The binder, a nanobody, covered a patch of strands and adjoining loops on a bacterial Tim44-like domain-containing protein. Every structure and binding outcome below was computed rather than measured.

Target: MRKRALELARSWERELMDLRNQGRRNCIENIALRNTEITEACTEQSQDYITVHVEANLEDFTIDEKSGITVAGSKSDLVDFEEFWTFSRPVGPNRWKLTAVQQP

Starting nanobody: EVQLVESGGGLVQPGGSLRLSCAASGFTISNYIMAWFRQAPGKEREFVAESIIAALKSYGASVVGRFTMSRDDSKNTVYLQMNSLRAEDTAVYYCAANTNFYDSDEFDYWGQGTLVTVSS

Structure prediction before any mutation:
Amino acid sequence: MRKRALELARSWERELMDLRNQGRRNCIENIALRNTEITEACTEQSQDYITVHVEANLEDFTIDEKSGITVAGSKSDLVDFEEFWTFSRPVGPNRWKLTAVQQP
Amino acid sequence: EVQLVESGGGLVQPGGSLRLSCAASGFTISNYIMAWFRQAPGKEREFVAESIIAALKSYGASVVGRFTMSRDDSKNTVYLQMNSLRAEDTAVYYCAANTNFYDSDEFDYWGQGTLVTVSS
């Protein structure tokens, strides 16, 4: 659920299908959070919601699965990304769950 | 190899305080959800505290207002400060990590636990 929401927010569905047809795989590795900040908090219909603004660095590269050679991106060059993560829980002393990821 | 090692447990009188530590190795705690659970003899494991990011924490009803969870990213360590301890806080306390929170709400790494006994 959360992974699919992230994939849709990044418009990856068509891109992932194209990569698979080419025998390639996109790799996102070594995520390092630079900044996290609560930007919204609310309660609706007996659910608490907290939205966190996230800034991070990561490696984003594509390999040819047969050869292992990097064909797009760079393992040595970090890519900055920015997302909003929404956590929710039933009102009360309950654990938070990641329920949405959005791009700016 | 991922490891979580709890320490700081011991015997303490009611009303006292104790600070537990959980040292992590093999991963960076700042990127993941960290939590404390406890289990008393004959009872189910109980949620105590979680830290999703430094700013977002939650606590179980039985400990809210008395326990505080914190992180020290420079030491790759989480802490549980336990104040105003009661006999019912007696349990083995476990540190846990969820390193796959995009896909799962379950904690995938657990420490061996540290015993806290609250007794006069």

Numbering runs sequentially along each chain, without an antibody scheme. Each step mutated the template, meaning the best design up to that point.

## Step 1: D105W

D105W neither helped nor hurt predicted binding. In CDR3, Asp105 had rested against target Lys97 and made a backbone hydrogen bond to Arg95. Tryptophan exchanged these for contact with target Leu98, apparently an even trade, and was not kept.

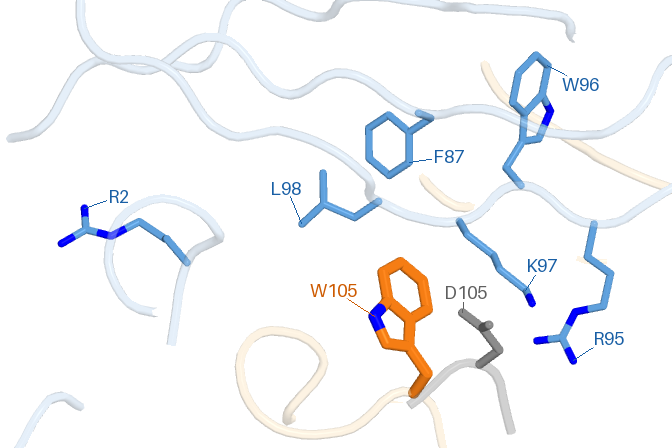
D105W near target Arg95, Lys97 and Leu98, with the old side chain gray, the new one orange and target residues blue. In every panel, a dashed line is a polar contact in that particular model; the text goes by what most predictions agree on, which may be fewer bonds.

## Step 2: E50I/Y102D/D103N

According to the model, E50I/Y102D/D103N decreased binding. Glu50 in CDR2 had lain against target Arg95 and hydrogen-bonded to the Trp96 backbone. In CDR3, Tyr102 had met target Trp85, while Asp103 skimmed Arg2 and Lys3. The variant could not be placed reliably, and no single mutation could be blamed.

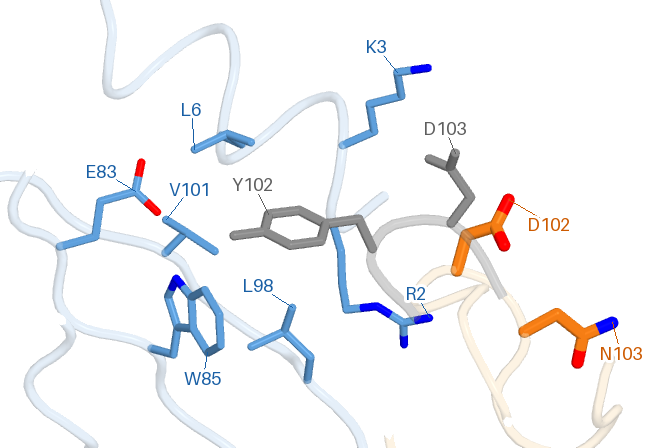
Y102D/D103N overlaid on the earlier pose, near target Arg2, Lys3 and Trp85.

## Step 3: E50S

Compared with the template, E50S showed a loss of predicted affinity. This mutation alone left the binding mode uncertain. Serine is short and neutral, so it probably could neither reach the target's Trp96 backbone nor complement Arg95.

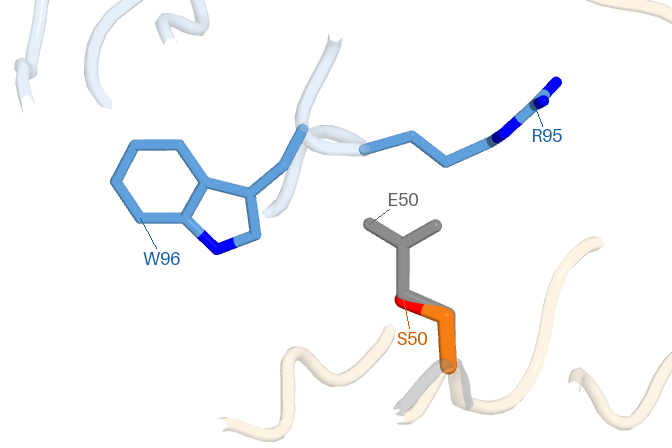
E50S overlaid on the earlier pose, beside target Arg95 and Trp96.

## Step 4: K57E

For K57E, the predicted call was enhanced binding, and it became the template. Lys57 in CDR2 had only brushed target Trp96, and glutamate also came near Arg89. Such light contacts explained little, but an acid may suit this arginine-bearing surface better than another positive charge.

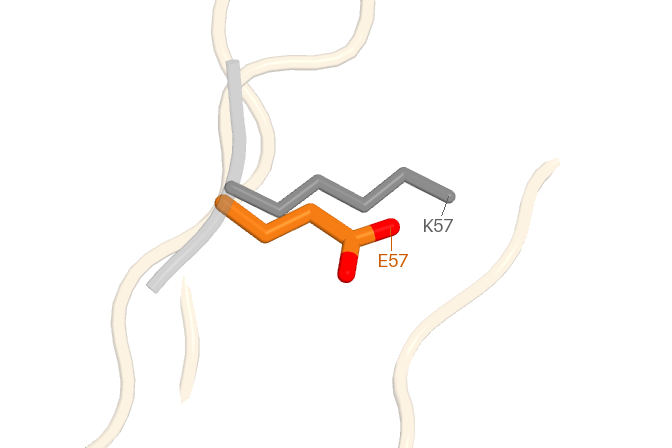
Close-up of K57E, with no target residue near enough to draw.

## Step 5: S58T

After S58T, the modelled interface was plausibly less stable. Ser58 in CDR2 had hydrogen-bonded to the backbone of target Asn94. Threonine keeps the hydroxyl, yet gave no dependable complex, perhaps because its extra methyl crowded that loop.

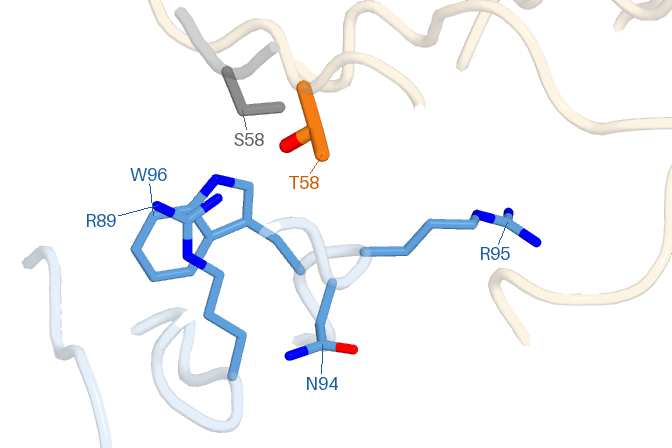
S58T beside target Arg89, Asn94, Arg95 and Trp96.

## Step 6: F101L/S104I/F107W

Given F101L/S104I/F107W in CDR3, predicted binding dropped. Leu101 kept phenylalanine's contact with target Trp85 and added Leu33. Position 104 shifted from the edge of target Arg2 to the edges of Arg95 and Trp96, and 107 still only grazed Arg95. These contacts did not explain the loss.

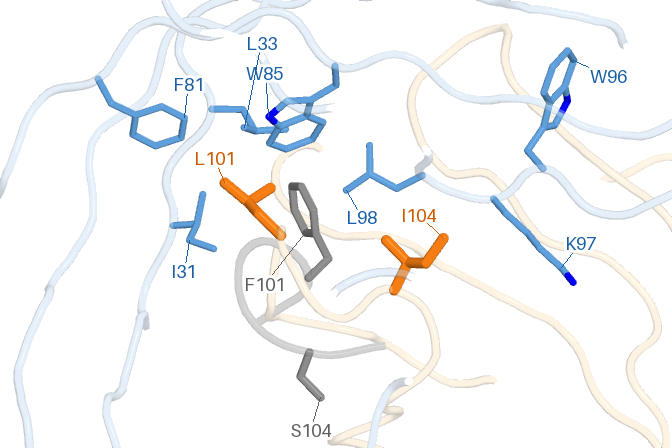
F101L/S104I near target Leu33, Trp85 and Trp96, with the old binder overlaid on the new pose.

## Step 7: E50M/A54S/L56F

E50M/A54S/L56F hurt predicted binding badly. Methionine could not maintain the salt bridge that Glu50 now made with target Arg95. Ala54 had sat against target Ile38 and Val52, and Leu56 against Ile38 and Ile50, a greasy patch where polarity or bulk might also cost something. No trustworthy placement emerged to separate these effects.

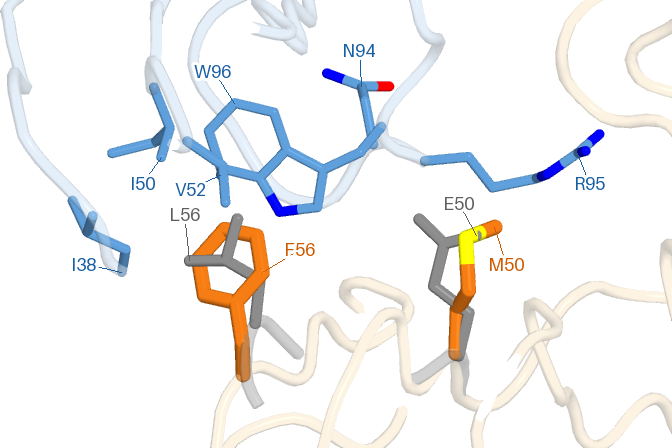
E50M/L56F overlaid on the earlier pose, near target Ile38, Ile50, Arg95 and Trp96.

## Step 8: E50Y/D103G/D105K

In the model, E50Y/D103G/D105K sharply decreased binding, leaving the orientation unresolved. The template had salt bridges from Glu50 to target Arg95 and from Asp105 to target Lys3, plus a backbone hydrogen bond from Asp103 to target Arg2. Removing these acids and adding lysine likely clashed with the target's positive charge.

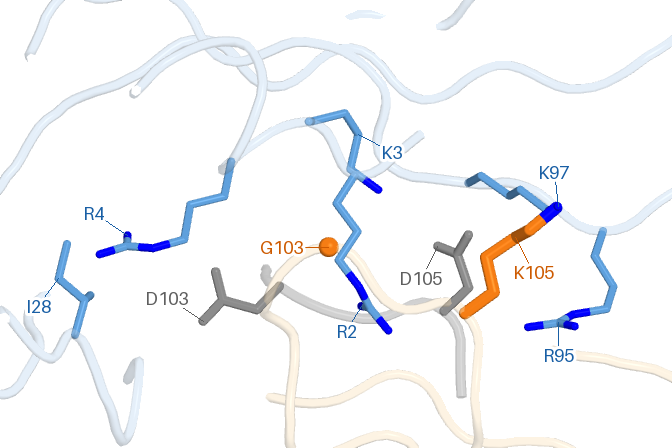
D103G/D105K overlaid on the earlier pose, near target Arg2, Lys3 and Arg95.

## Step 9: T99N

Relative to the template, T99N showed a large gain in predicted affinity and was carried forward. Thr99 in CDR3 had made no lasting contact. Asparagine settled against target Asn30 and Ile31 and hydrogen-bonded to their backbone, while binder Phe101 gained contact with Ile31 and Leu33. The longer amide side chain probably reached backbone groups that threonine could not.

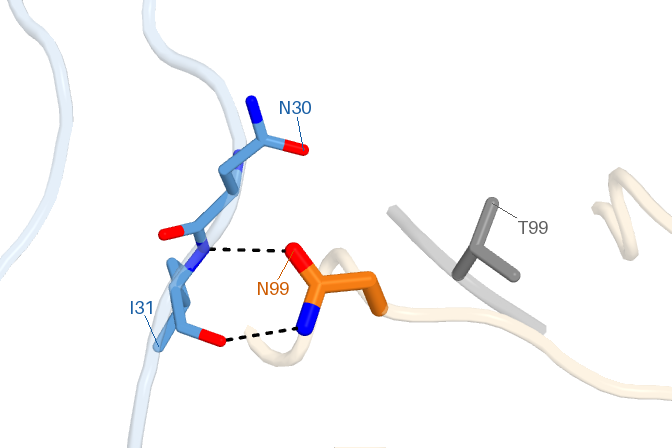
T99N beside target Asn30 and Ile31.

## Step 10: S30R/S58A/N98T

The prediction for S30R/S58A/N98T was enhanced binding, so all three joined the template. In CDR1, Ser30 had just skimmed target Leu33, whereas arginine hydrogen-bonded to the backbone of Leu33 and Arg34. Position 58 stayed at the fringe of target Arg89 and Asn94 to Trp96, and 98 remained without a stable partner. Binder Glu50 also regained close contact with Arg95 and its bond to Trp96. Arg30 looked like the main contributor, though this step did not isolate it.

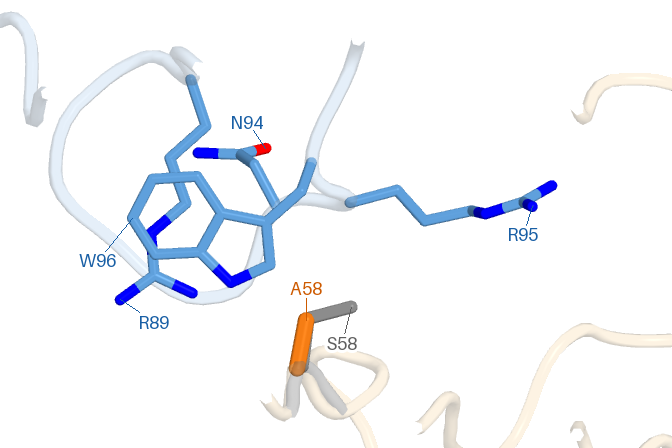
S58A beside target Arg89, Asn94, Arg95 and Trp96.

## Step 11: E50Y/I53S/A55V

With E50Y/I53S/A55V, the modelled interface was plausibly far less stable, and no clear docking arrangement remained. Tyrosine removed the charge that paired with target Arg95, and serine removed the hydrophobic bulk Ile53 had set against target Thr36 and Val52. Ala55 had only edged target Ile38. Their separate costs were unknown.

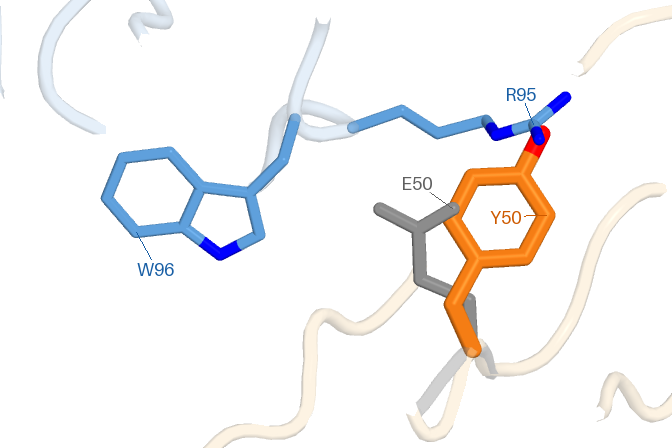
E50Y overlaid on the earlier pose, beside target Arg95 and Trp96.

## Step 12: L56F

Predicted binding fell with L56F. Leu56 had nestled among target Ile50, Phe87 and Trp96. Phenylalanine kept them all and added Val52, so lost contacts were not the cause. The rigid ring may simply have fitted less comfortably.

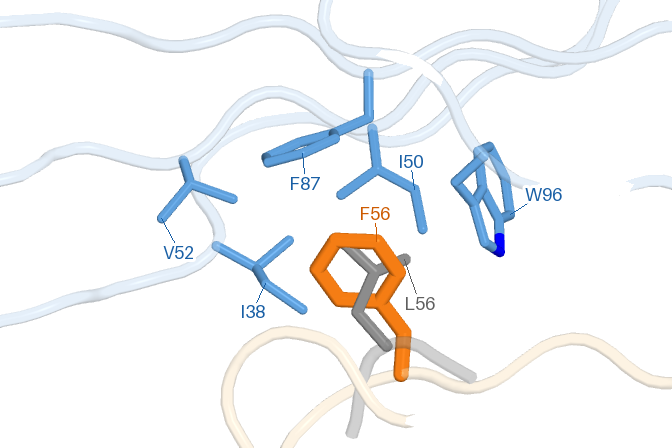
L56F among target Ile38, Ile50, Val52, Phe87 and Trp96.

## Step 13: N31Q/L56I/F107L

N31Q/L56I/F107L hurt computed binding. Gln31 preserved asparagine's contact with target Ala32 and its bond to the Leu33 backbone, but neighbouring binder Arg30 lost its bond to Arg34. Ile56 traded target Phe87 for Ile38, and 107 stayed marginal to Arg95. Either lost interaction could have mattered.

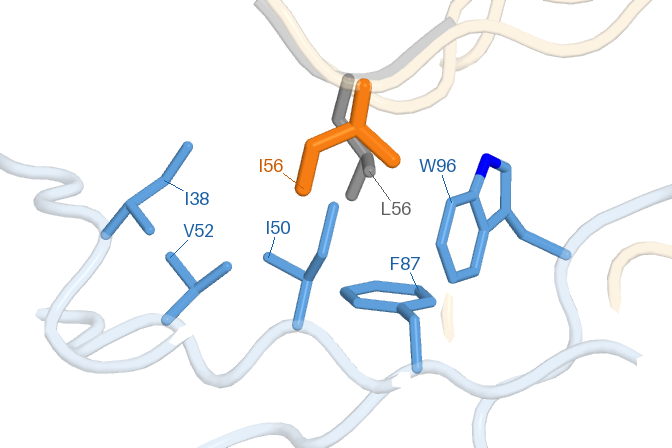
L56I among target Ile38, Ile50, Phe87 and Trp96.

## Step 14: A55Y/A58M/F101L

According to the model, A55Y/A58M/F101L greatly decreased binding. Ala55 had bordered target Ile38, Ala58 had bordered the Asn94 loop, and Phe101 had leaned on target Leu33 and Trp85. Enlarging the alanines or losing the ring could each have been disruptive, but the complex was too uncertain to tell.

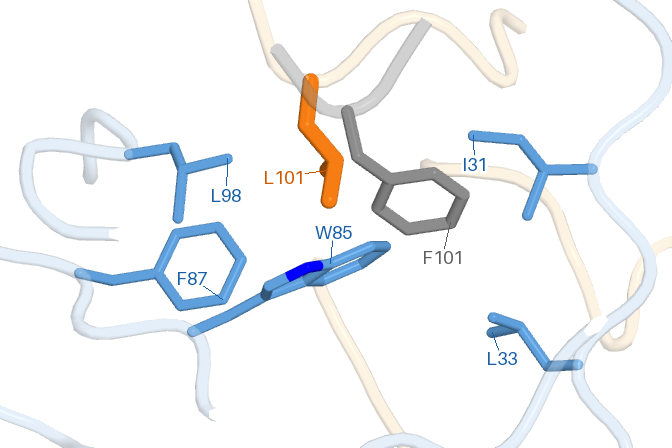
F101L overlaid on the earlier pose, near target Ile31, Leu33 and Trp85.

## Step 15: E57N

Against the template, E57N showed a loss of predicted affinity. Asparagine retained Glu57's backbone hydrogen bond to target Trp96. Elsewhere, binder Ile53 gained Trp85 and Phe87, while CDR3 lost contacts with Ile31 and Leu33. Since glutamate outperformed both lysine and asparagine, its negative charge probably mattered.

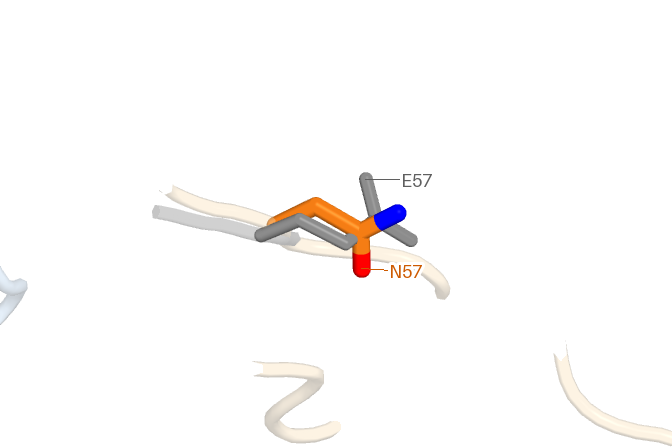
Close-up of E57N, with no target residue within drawing range.

## Step 16: R30G/I53Y/A55L

For R30G/I53Y/A55L, the predicted call was greatly reduced binding. Tyr53 spread onto target Leu33 and Trp85, and Leu55 reached Thr36 through Ile38 and Val52. However, glycine lost Arg30's hydrogen bonds, binder Asn31 moved its bond from target Leu33 to Ile31, and binder Ile52 left Trp96. The added bulk apparently could not compensate, and may have shifted the binder.

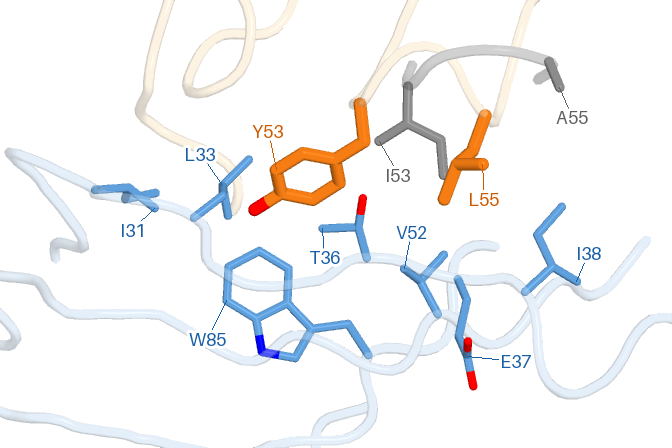
I53Y/A55L near target Leu33, Thr36, Ile38, Val52 and Trp85.

## Step 17: R30W

R30W left the modelled interface plausibly much less stable. Tryptophan lay against target Leu33 and still bonded to its backbone, but the bond to Arg34 disappeared. Arginine's long reach and multiple donors seemed to suit this backbone better than an aromatic ring.

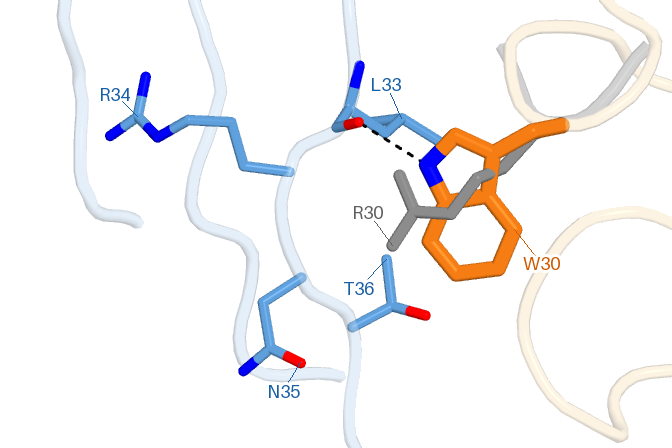
R30W beside target Leu33, Arg34, Asn35 and Thr36.

## Step 18: F101H

Given F101H, predicted binding declined. Histidine kept Phe101's contact with target Trp85 but lost Leu33. Its smaller, more polar ring was probably a poorer match for these hydrophobic neighbours.

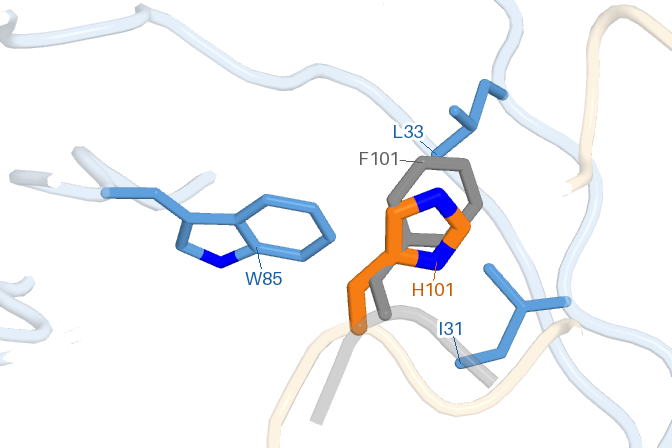
F101H near target Ile31, Leu33 and Trp85.

## Step 19: S104Y

S104Y made little difference to predicted binding and was not kept. Ser104's backbone hydrogen bond to target Arg95 gave way to bonds from tyrosine to the Trp96 and Lys97 backbone, apparently of similar overall value.

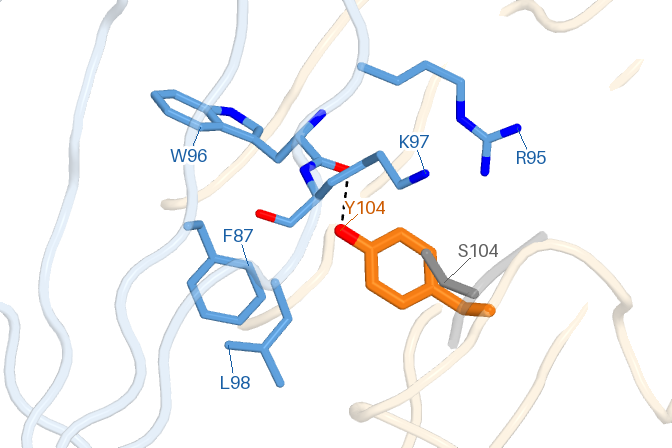
S104Y beside target Arg95, Trp96 and Lys97.

## The resulting design and the target's preferences

The best design was the template from step 10, carrying S30R/K57E/S58A/N98T/T99N. Its interface was confidently modelled, and its predicted binding far exceeded that of the starting nanobody.

Final nanobody: EVQLVESGGGLVQPGGSLRLSCAASGFTIRNYIMAWFRQAPGKEREFVAESIIAALEAYGASVVGRFTMSRDDSKNTVYLQMNSLRAEDTAVYYCAATNNFYDSDEFDYWGQGTLVTVSS

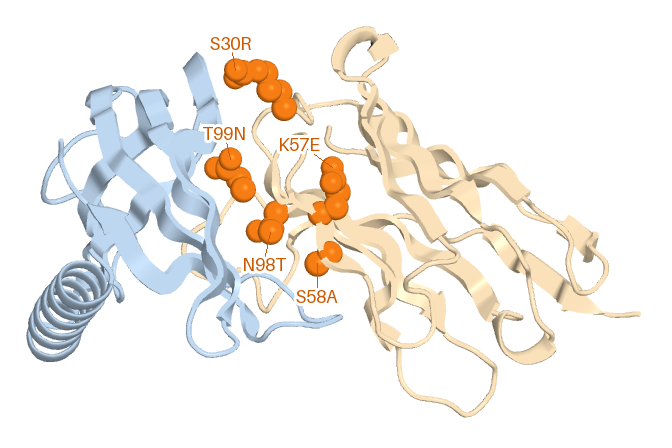
The final complex, with the target pale blue, the binder pale orange and side chains that differ from the start as orange spheres.

The predictions favored hydrogen-bonding side chains along the target backbone from Asn30 to Arg34, supplied by binder Asn99, Arg30 and Asn31. Around target Arg89, Arg95 and Trp96, they favored acids at binder positions 50 and 57. Every variant lacking Glu50 fared worse.

Between those regions, the models favored a hydrophobic centre. Binder Ile52 and Leu56 met target Phe87 and Trp96, Ile53 met Thr36 and Val52, and Phe101 and Tyr102 met Trp85, with Tyr102 also hydrogen-bonding to Glu83. Binder positions 104 and 105 tolerated the aromatics tried, without benefit.

The predictions argued against removing those acids, putting tryptophan at binder position 30, making 101 more polar, or enlarging 56 or 58. Extra contact from a bigger side chain was no guarantee of better predicted binding.